Target, a DUF2642 domain-containing protein from Paenibacillus: MNSSMQPMSHMPHPVVVYPVDPYVVEALKCLIGKPVVLETSRGRINGCIIEVKPDHVVLETNGRRFFVRISEIVWFMPI

Starting design, a 76-residue minibinder: MSKKHRKSLKKYLKLFRKFWMKKAKKKGNKRLEKEVKKNVKEALKLVESGKASKSEIIVKMTKTYLYLEKLLKEAQ

Here is the predicted structure of the unmutated complex.
Amino acid sequence: MNSSMQPMSHMPHPVVVYPVDPYVVEALKCLIGKPVVLETSRGRINGCIIEVKPDHVVLETNGRRFFVRISEIVWFMPI
Amino acid sequence: MSKKHRKSLKKYLKLFRKFWMKKAKKKGNKRLEKEVKKNVKEALKLVESGKASKSEIIVKMTKTYLYLEKLLKEAQ
């Protein structure tokens, strides 16, 4: 019995997590300063995109900031 | 891409279409109407094929948005 286990680097599997990639990051960057609706696994958020990082996007709504993991995003649309 | 995710993306594409068709019809812009329908139809085919990633659909629709905005501005 092999008692030594190391967590394997996992390829994305078909259930649960959308991959984060540079193409989605670049698409979000094109929309900085624009109001958008974002659909996430936890619900829908409206806000202005103010910052885009490789793993998350920052939305501003009514002077408050919301940090959204890019892997949680299902889709987004400028409004 | 899972069946649930494909359904969610199809709903998004129909919302995108509805939003832009409303804009195009309000302006009486028949060319914009045609371009909206064409681009959404292409994206729906990609989603239905199961071969396109979520990322590819998002990128396509971001490019489509920028293109449609340009067409809308040119019609003014």

The site on the target combined a helical surface (Y23, V24, A27, C30 and L31) with strand residues K34, R44 and V74 to P78, and loop residues D21, I73 and I79. The binder's first helix lay mainly over target W75 and M77, while its third helix ran along the target's helical surface and reached the neighboring strands. All structures and binding effects described here were computed, and none was measured.

## Candidate 1: F16Y

Binder F16, in the first helix, rested against target M77 and was replaced with tyrosine. In the F16Y variant, the binder's predicted hold on the target was weaker.

The tyrosine still met M77, so the contacts alone did not explain the decline. Its added hydroxyl may have been a poor match for a nonpolar methionine surface. The starting design remained the running best.

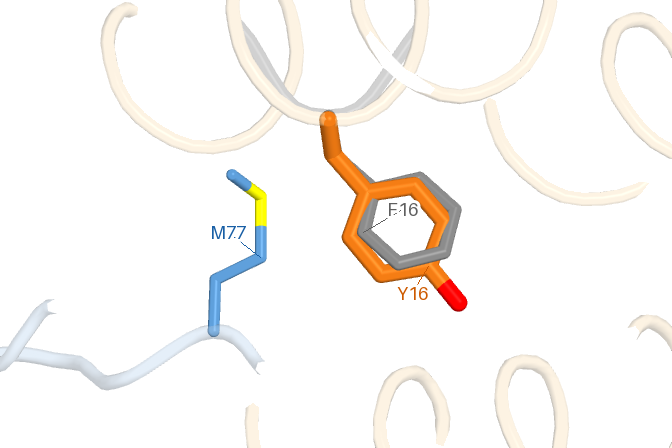
F16Y beside target M77, with the old side chain in gray, the new one in orange and target residues in blue. Each close-up shows one of several predicted models, with close polar atoms joined by dashes; the text goes by what most predictions agree on, which may be fewer bonds.

## Candidate 2: K54Y

Binder K54, in the third helix, made a hydrogen bond to the backbone of target I73 and lay against target V74. Its replacement with tyrosine tended to worsen modelled binding severely.

No reliable bound arrangement emerged. Lysine carries a charged hydrogen-bond donor on a flexible chain, and a rigid ring probably could not reach the backbone in the same way. The replacement was dropped.

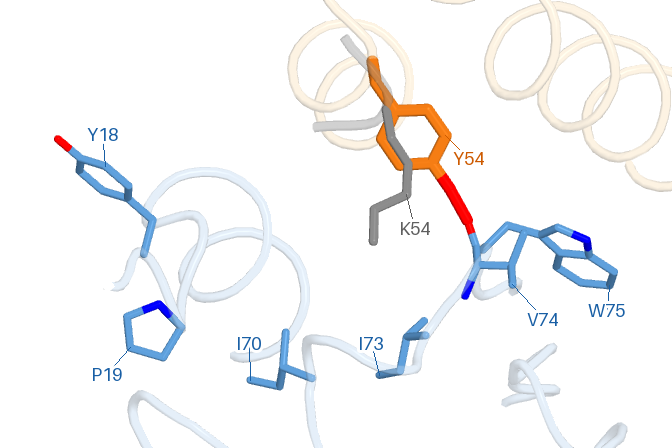
K54Y with nearby target residues, including I73, V74 and W75.

## Candidate 3: T62Y

Further along the third helix, binder T62 sat against A27 of the target's helix. Tyrosine in its place was predicted to hurt binding badly.

The complex could not be modelled with confidence. A threonine touching an alanine suggests that the two helices approached closely here, probably leaving too little room for a large ring. T62 was retained.

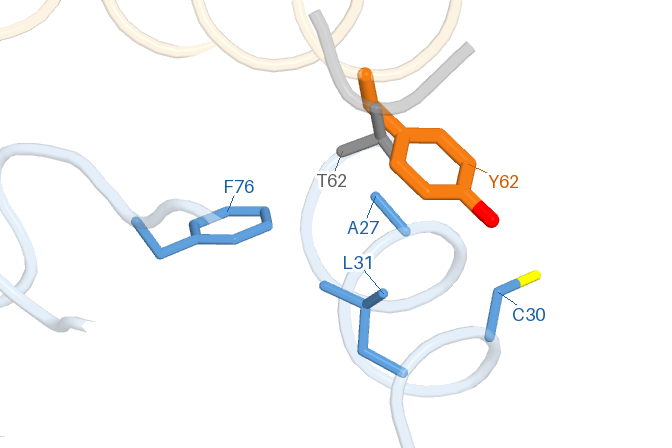
T62Y near target A27, C30, L31 and F76.

## Candidate 4: Y65R

This candidate put arginine in place of binder Y65, a third-helix residue that touched target L31, K34 and P78. Computed target engagement fell far below that of the running best.

The variant had no dependable placement on the target. The likely costs were the loss of a flat ring against leucine and proline, and the arrival of a positive charge near target K34. Y65 stayed.

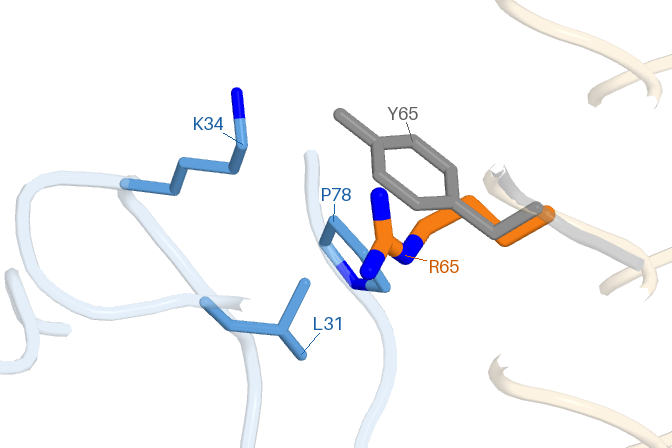
Y65R laid onto the earlier design's pose, with target L31, K34 and P78.

## Candidate 5: Y12F

Binder Y12, in the first helix, lay against target W75 and M77 and made a hydrogen bond to the backbone of target F76. Y12F removed its hydroxyl. The expectation from the modelling was that this strengthened binding greatly.

F12 kept the packing against W75 and M77 and gave up the hydrogen bond. A partly buried hydroxyl must shed water and can constrain how its ring sits, so that bond may have cost more than it returned. Y12F was carried forward in the new running best.

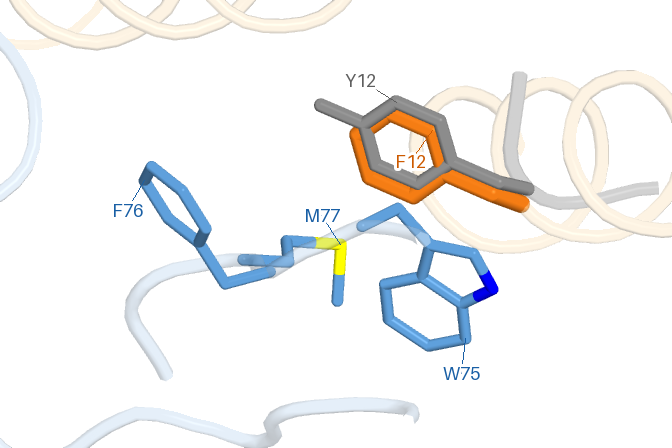
Y12F beside target W75, F76 and M77.

## Candidate 6: F12W

The new binder F12, resting on target W75 and M77, was enlarged to tryptophan. In this variant, the modelled hold on the target was much weaker.

The binder shifted, and W12 touched target V37, R44 and W75 but no longer M77. Binder L9 picked up W75, while binder L15 lost it and binder F19 came away from target M77 and I79. The larger ring appeared to have displaced the first helix from its seat, and F12 was kept.

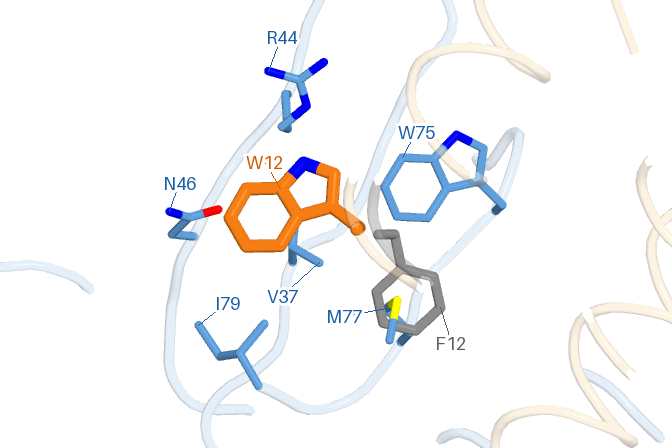
F12W with the old binder laid onto the new pose, showing target residues including V37, R44, W75 and M77.

## Candidate 7: K54R and Y65H

Two third-helix residues changed together: binder K54, which bonded to the target I73 backbone and touched V74, and binder Y65, which covered target L31, K34 and P78. The pair tended to worsen predicted binding.

R54 kept the lysine's contacts and added a hydrogen bond to the target V74 backbone, whereas H65 retained only P78. Elsewhere, binder E69 formed a salt bridge with target K34, and binder I58 lost target V24. The new polar contacts may not have repaid the lost nonpolar packing, though the two replacements could not be judged separately. Neither was kept.

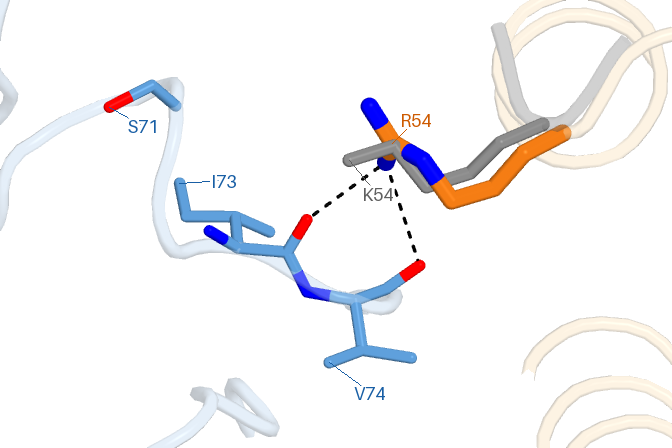
K54R beside target S71, I73 and V74.

## Candidate 8: I58L and T62Y

In the running best, binder I58 lay against target V24 and F76, and binder T62 against target A27 and L31. Replacing them with leucine and tyrosine, respectively, did heavy damage to computed binding.

No trustworthy complex was obtained. T62Y had been similarly costly alone, so crowding at position 62 was a plausible cause, and little could be learned about I58L. Both were discarded.

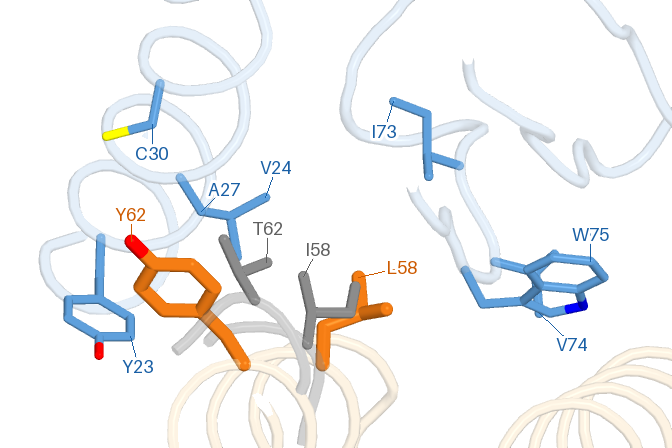
I58L and T62Y among target residues including V24, A27, C30 and W75.

## Candidate 9: L15V and K54Q

Binder L15, which touched target W75 from the first helix, became valine, and binder K54, the partner of target I73 and V74, became glutamine. Predicted engagement was sharply reduced relative to the running best.

The binder's position was left uncertain. Valine may have been too short to reach W75, and glutamine, although able to donate hydrogen bonds, lacks lysine's charge and some of its length. Either could have been responsible, and neither was adopted.

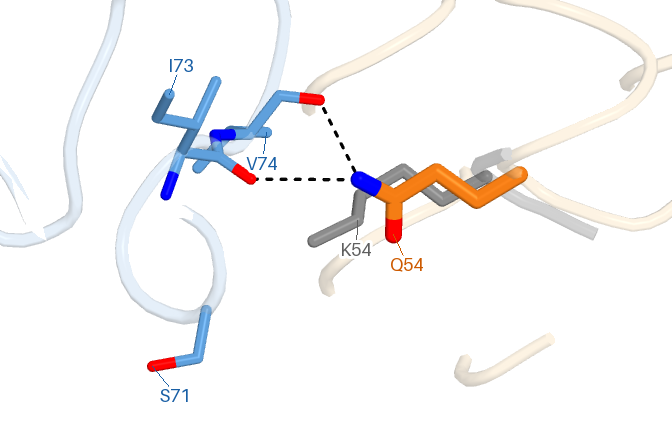
K54Q near target S71, I73 and V74.

## Candidate 10: I58L and V59F

These adjacent replacements involved binder I58, against target V24 and F76, and binder V59, against target Y23. The best estimate from the modelling was that they left binding about unchanged.

L58 traded V24 for target W75 while keeping F76, and F59 touched both Y23 and target A27. Binder S55 and E56 also came against Y23. This region seemed able to repack around different hydrophobic shapes with no net benefit, although opposing effects might have cancelled. The running best did not change.

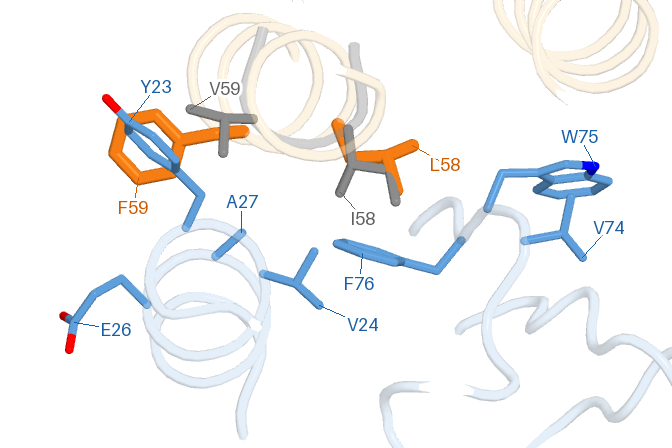
I58L and V59F with target residues including Y23, V24, A27, W75 and F76.

## Candidate 11: F12V and F16Y

Both replacements fell in the first helix, where binder F12 touched target W75 and M77 and binder F16 touched M77. In the double variant, the binder's computed grip was far weaker.

No convincing bound structure was found. F16Y had already been unfavorable alone, and valine probably left a gap where the ring of F12 had been, but its own share was not isolated. Both phenylalanines stayed.

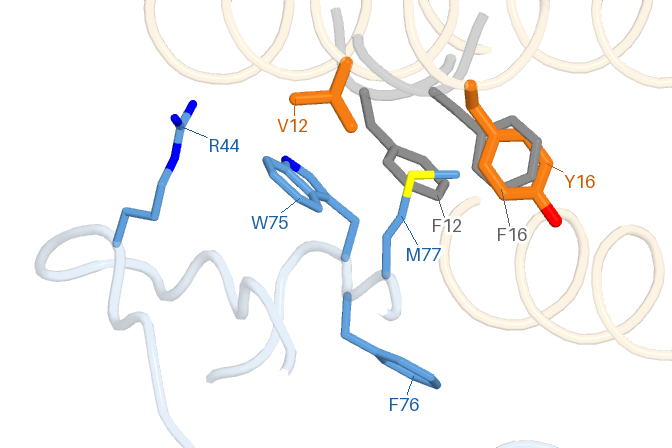
F12V and F16Y near target R44, W75, F76 and M77.

## Candidate 12: Y65V

Binder Y65, spanning target L31, K34 and P78, was replaced with the small, nonpolar valine. This tended to make predicted binding much worse.

The model could not settle the binder on the target. Taken with the arginine and histidine variants, this suggested that the position needed a broad ring to cover the patch, and that nonpolar character alone was not enough. The replacement was rejected.

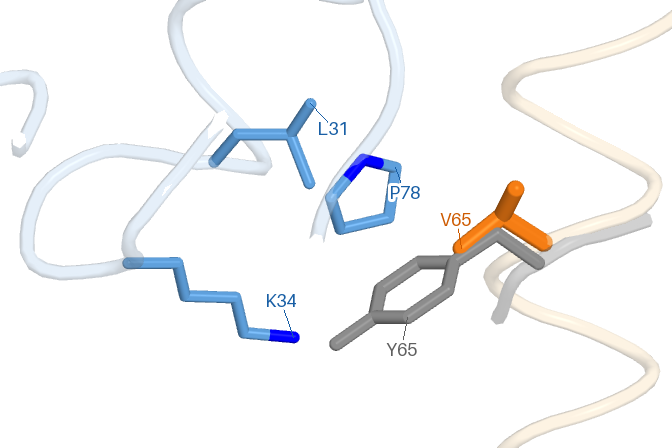
Y65V with target L31, K34 and P78.

## Candidate 13: I57V

Binder I57 lay in the third helix and had no persistent contact with the target. Shortening it to valine made essentially no difference to modelled binding.

V57 did not engage the target either. A conservative change outside the contact surface presumably left the interface undisturbed, and the running best kept I57.

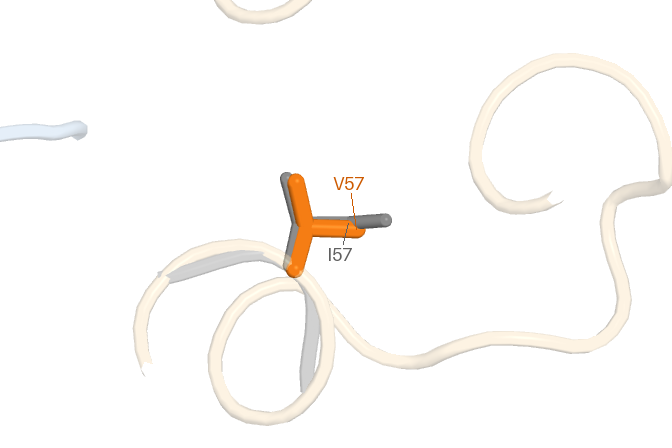
I57V, with no target residue close enough to be drawn.

## Candidate 14: H5L and L66F

Binder H5, early in the first helix, had no lasting target contact, and binder L66, in the third helix, only grazed target C30. They became leucine and phenylalanine, respectively. Predicted target engagement improved relative to the running best.

L5 just brushed target V74, while F66 settled against target C30, L31 and K34, and binder T62 lost its contact with L31. The larger ring plausibly filled out the packing at this end of the site, but neither replacement was tested alone. Both joined Y12F in the new running best.

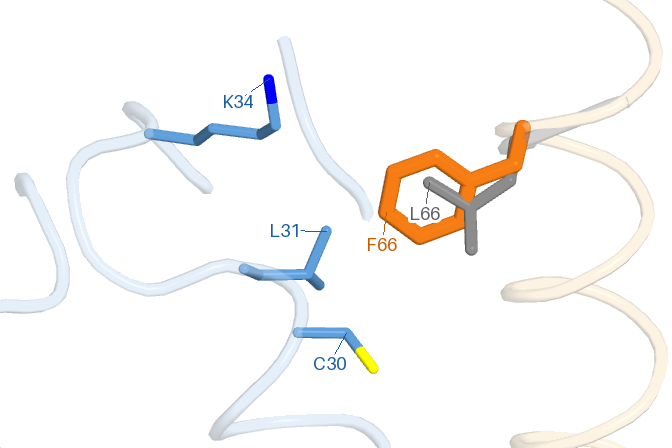
L66F beside target C30, L31 and K34.

## Candidate 15: S8H and F12Y

Binder S8, which made glancing contact with target V74 and W75 from the first helix, became histidine. Binder F12, on target W75 and M77, reverted to tyrosine. Together they were expected to weaken binding.

H8 lay against V74, and Y12 regained the hydrogen bond to the target F76 backbone. Binder L15 lost target M77, and binder K11 came close to the like-charged target R44. The result agreed with the earlier preference for phenylalanine at position 12, though the effect of S8H remained unresolved. Neither was carried forward.

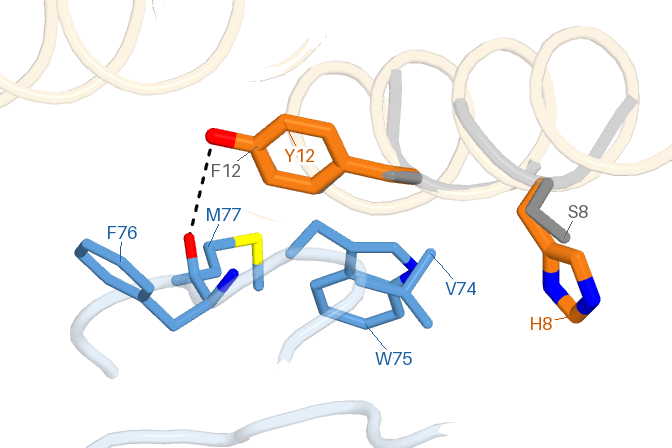
F12Y and S8H near target V74, W75, F76 and M77.

## Candidate 16: K4R and V59H

Binder K4, with no regular target contact, became arginine, and binder V59, against target Y23, became histidine. In this variant, the predicted hold was greatly weakened.

The resulting complex was too uncertain to read. V59H was the more likely cause, since it put a polar ring at a nonpolar contact, but this pair alone could not establish that. Both were dropped.

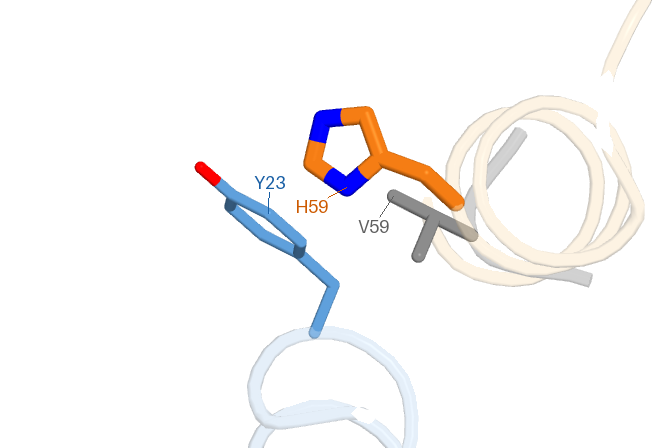
V59H laid onto the earlier design's pose, beside target Y23.

## Candidate 17: F16K

Binder F16, on target M77, was replaced with lysine. The change tended to worsen computed binding drastically.

No credible docked arrangement remained. Lysine removed the ring and brought a charge to the methionine surface. Along with the milder loss from tyrosine, this pointed to a preference for a fully nonpolar side chain, and F16 was retained.

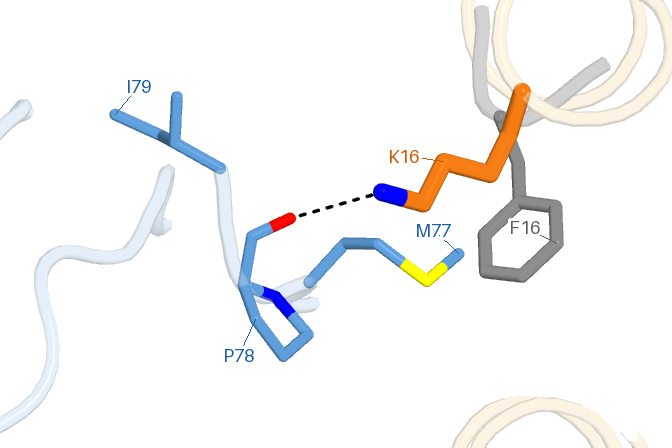
F16K near target M77, P78 and I79.

## Candidate 18: V59H

Binder V59, the neighbor of target Y23, was changed to histidine with no accompanying replacement. This was predicted to hurt binding substantially.

Again the binder could not be placed reliably, so V59H was sufficient for a large loss without K4R. Because phenylalanine had been tolerated here alongside I58L, polarity seemed a likelier problem than size. V59 stayed.

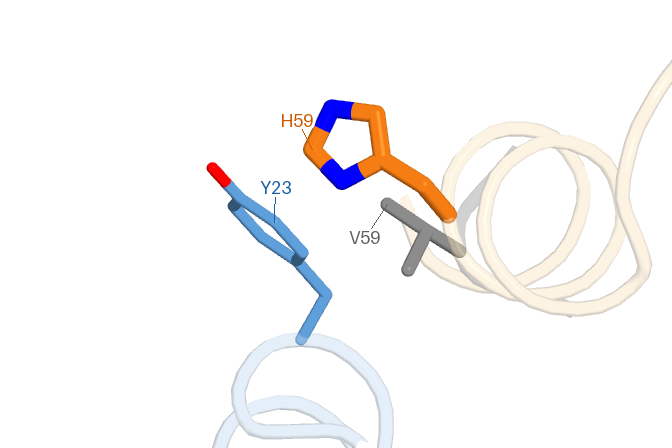
V59H laid onto the earlier design's pose, with target Y23 drawn.

## Candidate 19: N29L and V59H

Binder N29, a loop residue with no sustained target contact, became leucine, while binder V59, on target Y23, again became histidine. Modelled engagement was far lower than in the running best.

This time a bound structure could be read: H59 touched Y23, L29 stayed off the target, and binder Y65 lost target K34. These small differences did not account for so large a drop, which was nonetheless consistent with the other V59H variants. Neither replacement was kept.

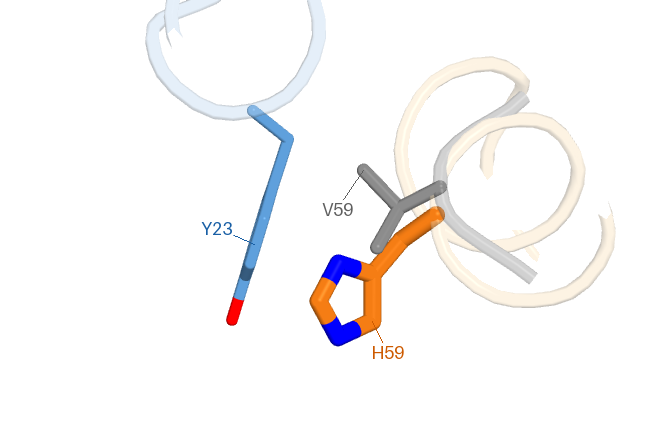
V59H next to target Y23.

## The overall best design

The best design was candidate 14, which carried H5L, Y12F and L66F. It was predicted to bind far better than the starting design, with a confidently modelled interface.

Its sequence was: MSKKLRKSLKKFLKLFRKFWMKKAKKKGNKRLEKEVKKNVKEALKLVESGKASKSEIIVKMTKTYFYLEKLLKEAQ

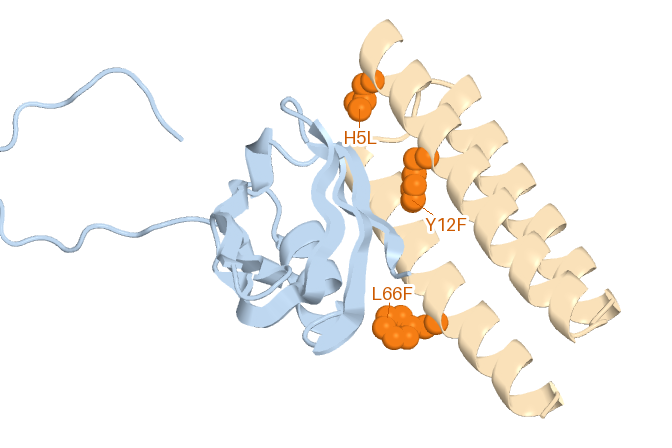
The whole final complex, with the target in pale blue, the binder in pale orange and the side chains that differ from the start as orange spheres.

## What the target wanted from a binder

The predictions favored a nonpolar first-helix face over target W75, M77 and I79, supplied by binder F12, L15, F16 and F19. Phenylalanine was preferred to tyrosine at both 12 and 16, even though tyrosine at 12 offered a hydrogen bond. Tryptophan at 12 and lysine at 16 were strongly disfavored.

At one end of the third helix, the predictions favored keeping binder K54, a long, flexible, charged donor to the target I73 backbone, beside binder S55, which made a hydrogen bond to target D21. Binder positions 58 and 59 suited hydrophobic side chains against target Y23, V24, W75 and F76, with some freedom of shape, but histidine at 59 was consistently costly. Binder position 62, facing target A27, did much better with the small threonine than with tyrosine.

At the other end, the predictions favored aromatic coverage of target C30, L31, K34 and P78. Binder Y65 was far preferable to arginine or valine, and binder F66 extended the packing, although its predicted benefit was seen only together with H5L. Overall, the changes to avoid were added polarity at the nonpolar contacts, oversized rings at binder positions 12 and 62, and the loss of the ring at 65.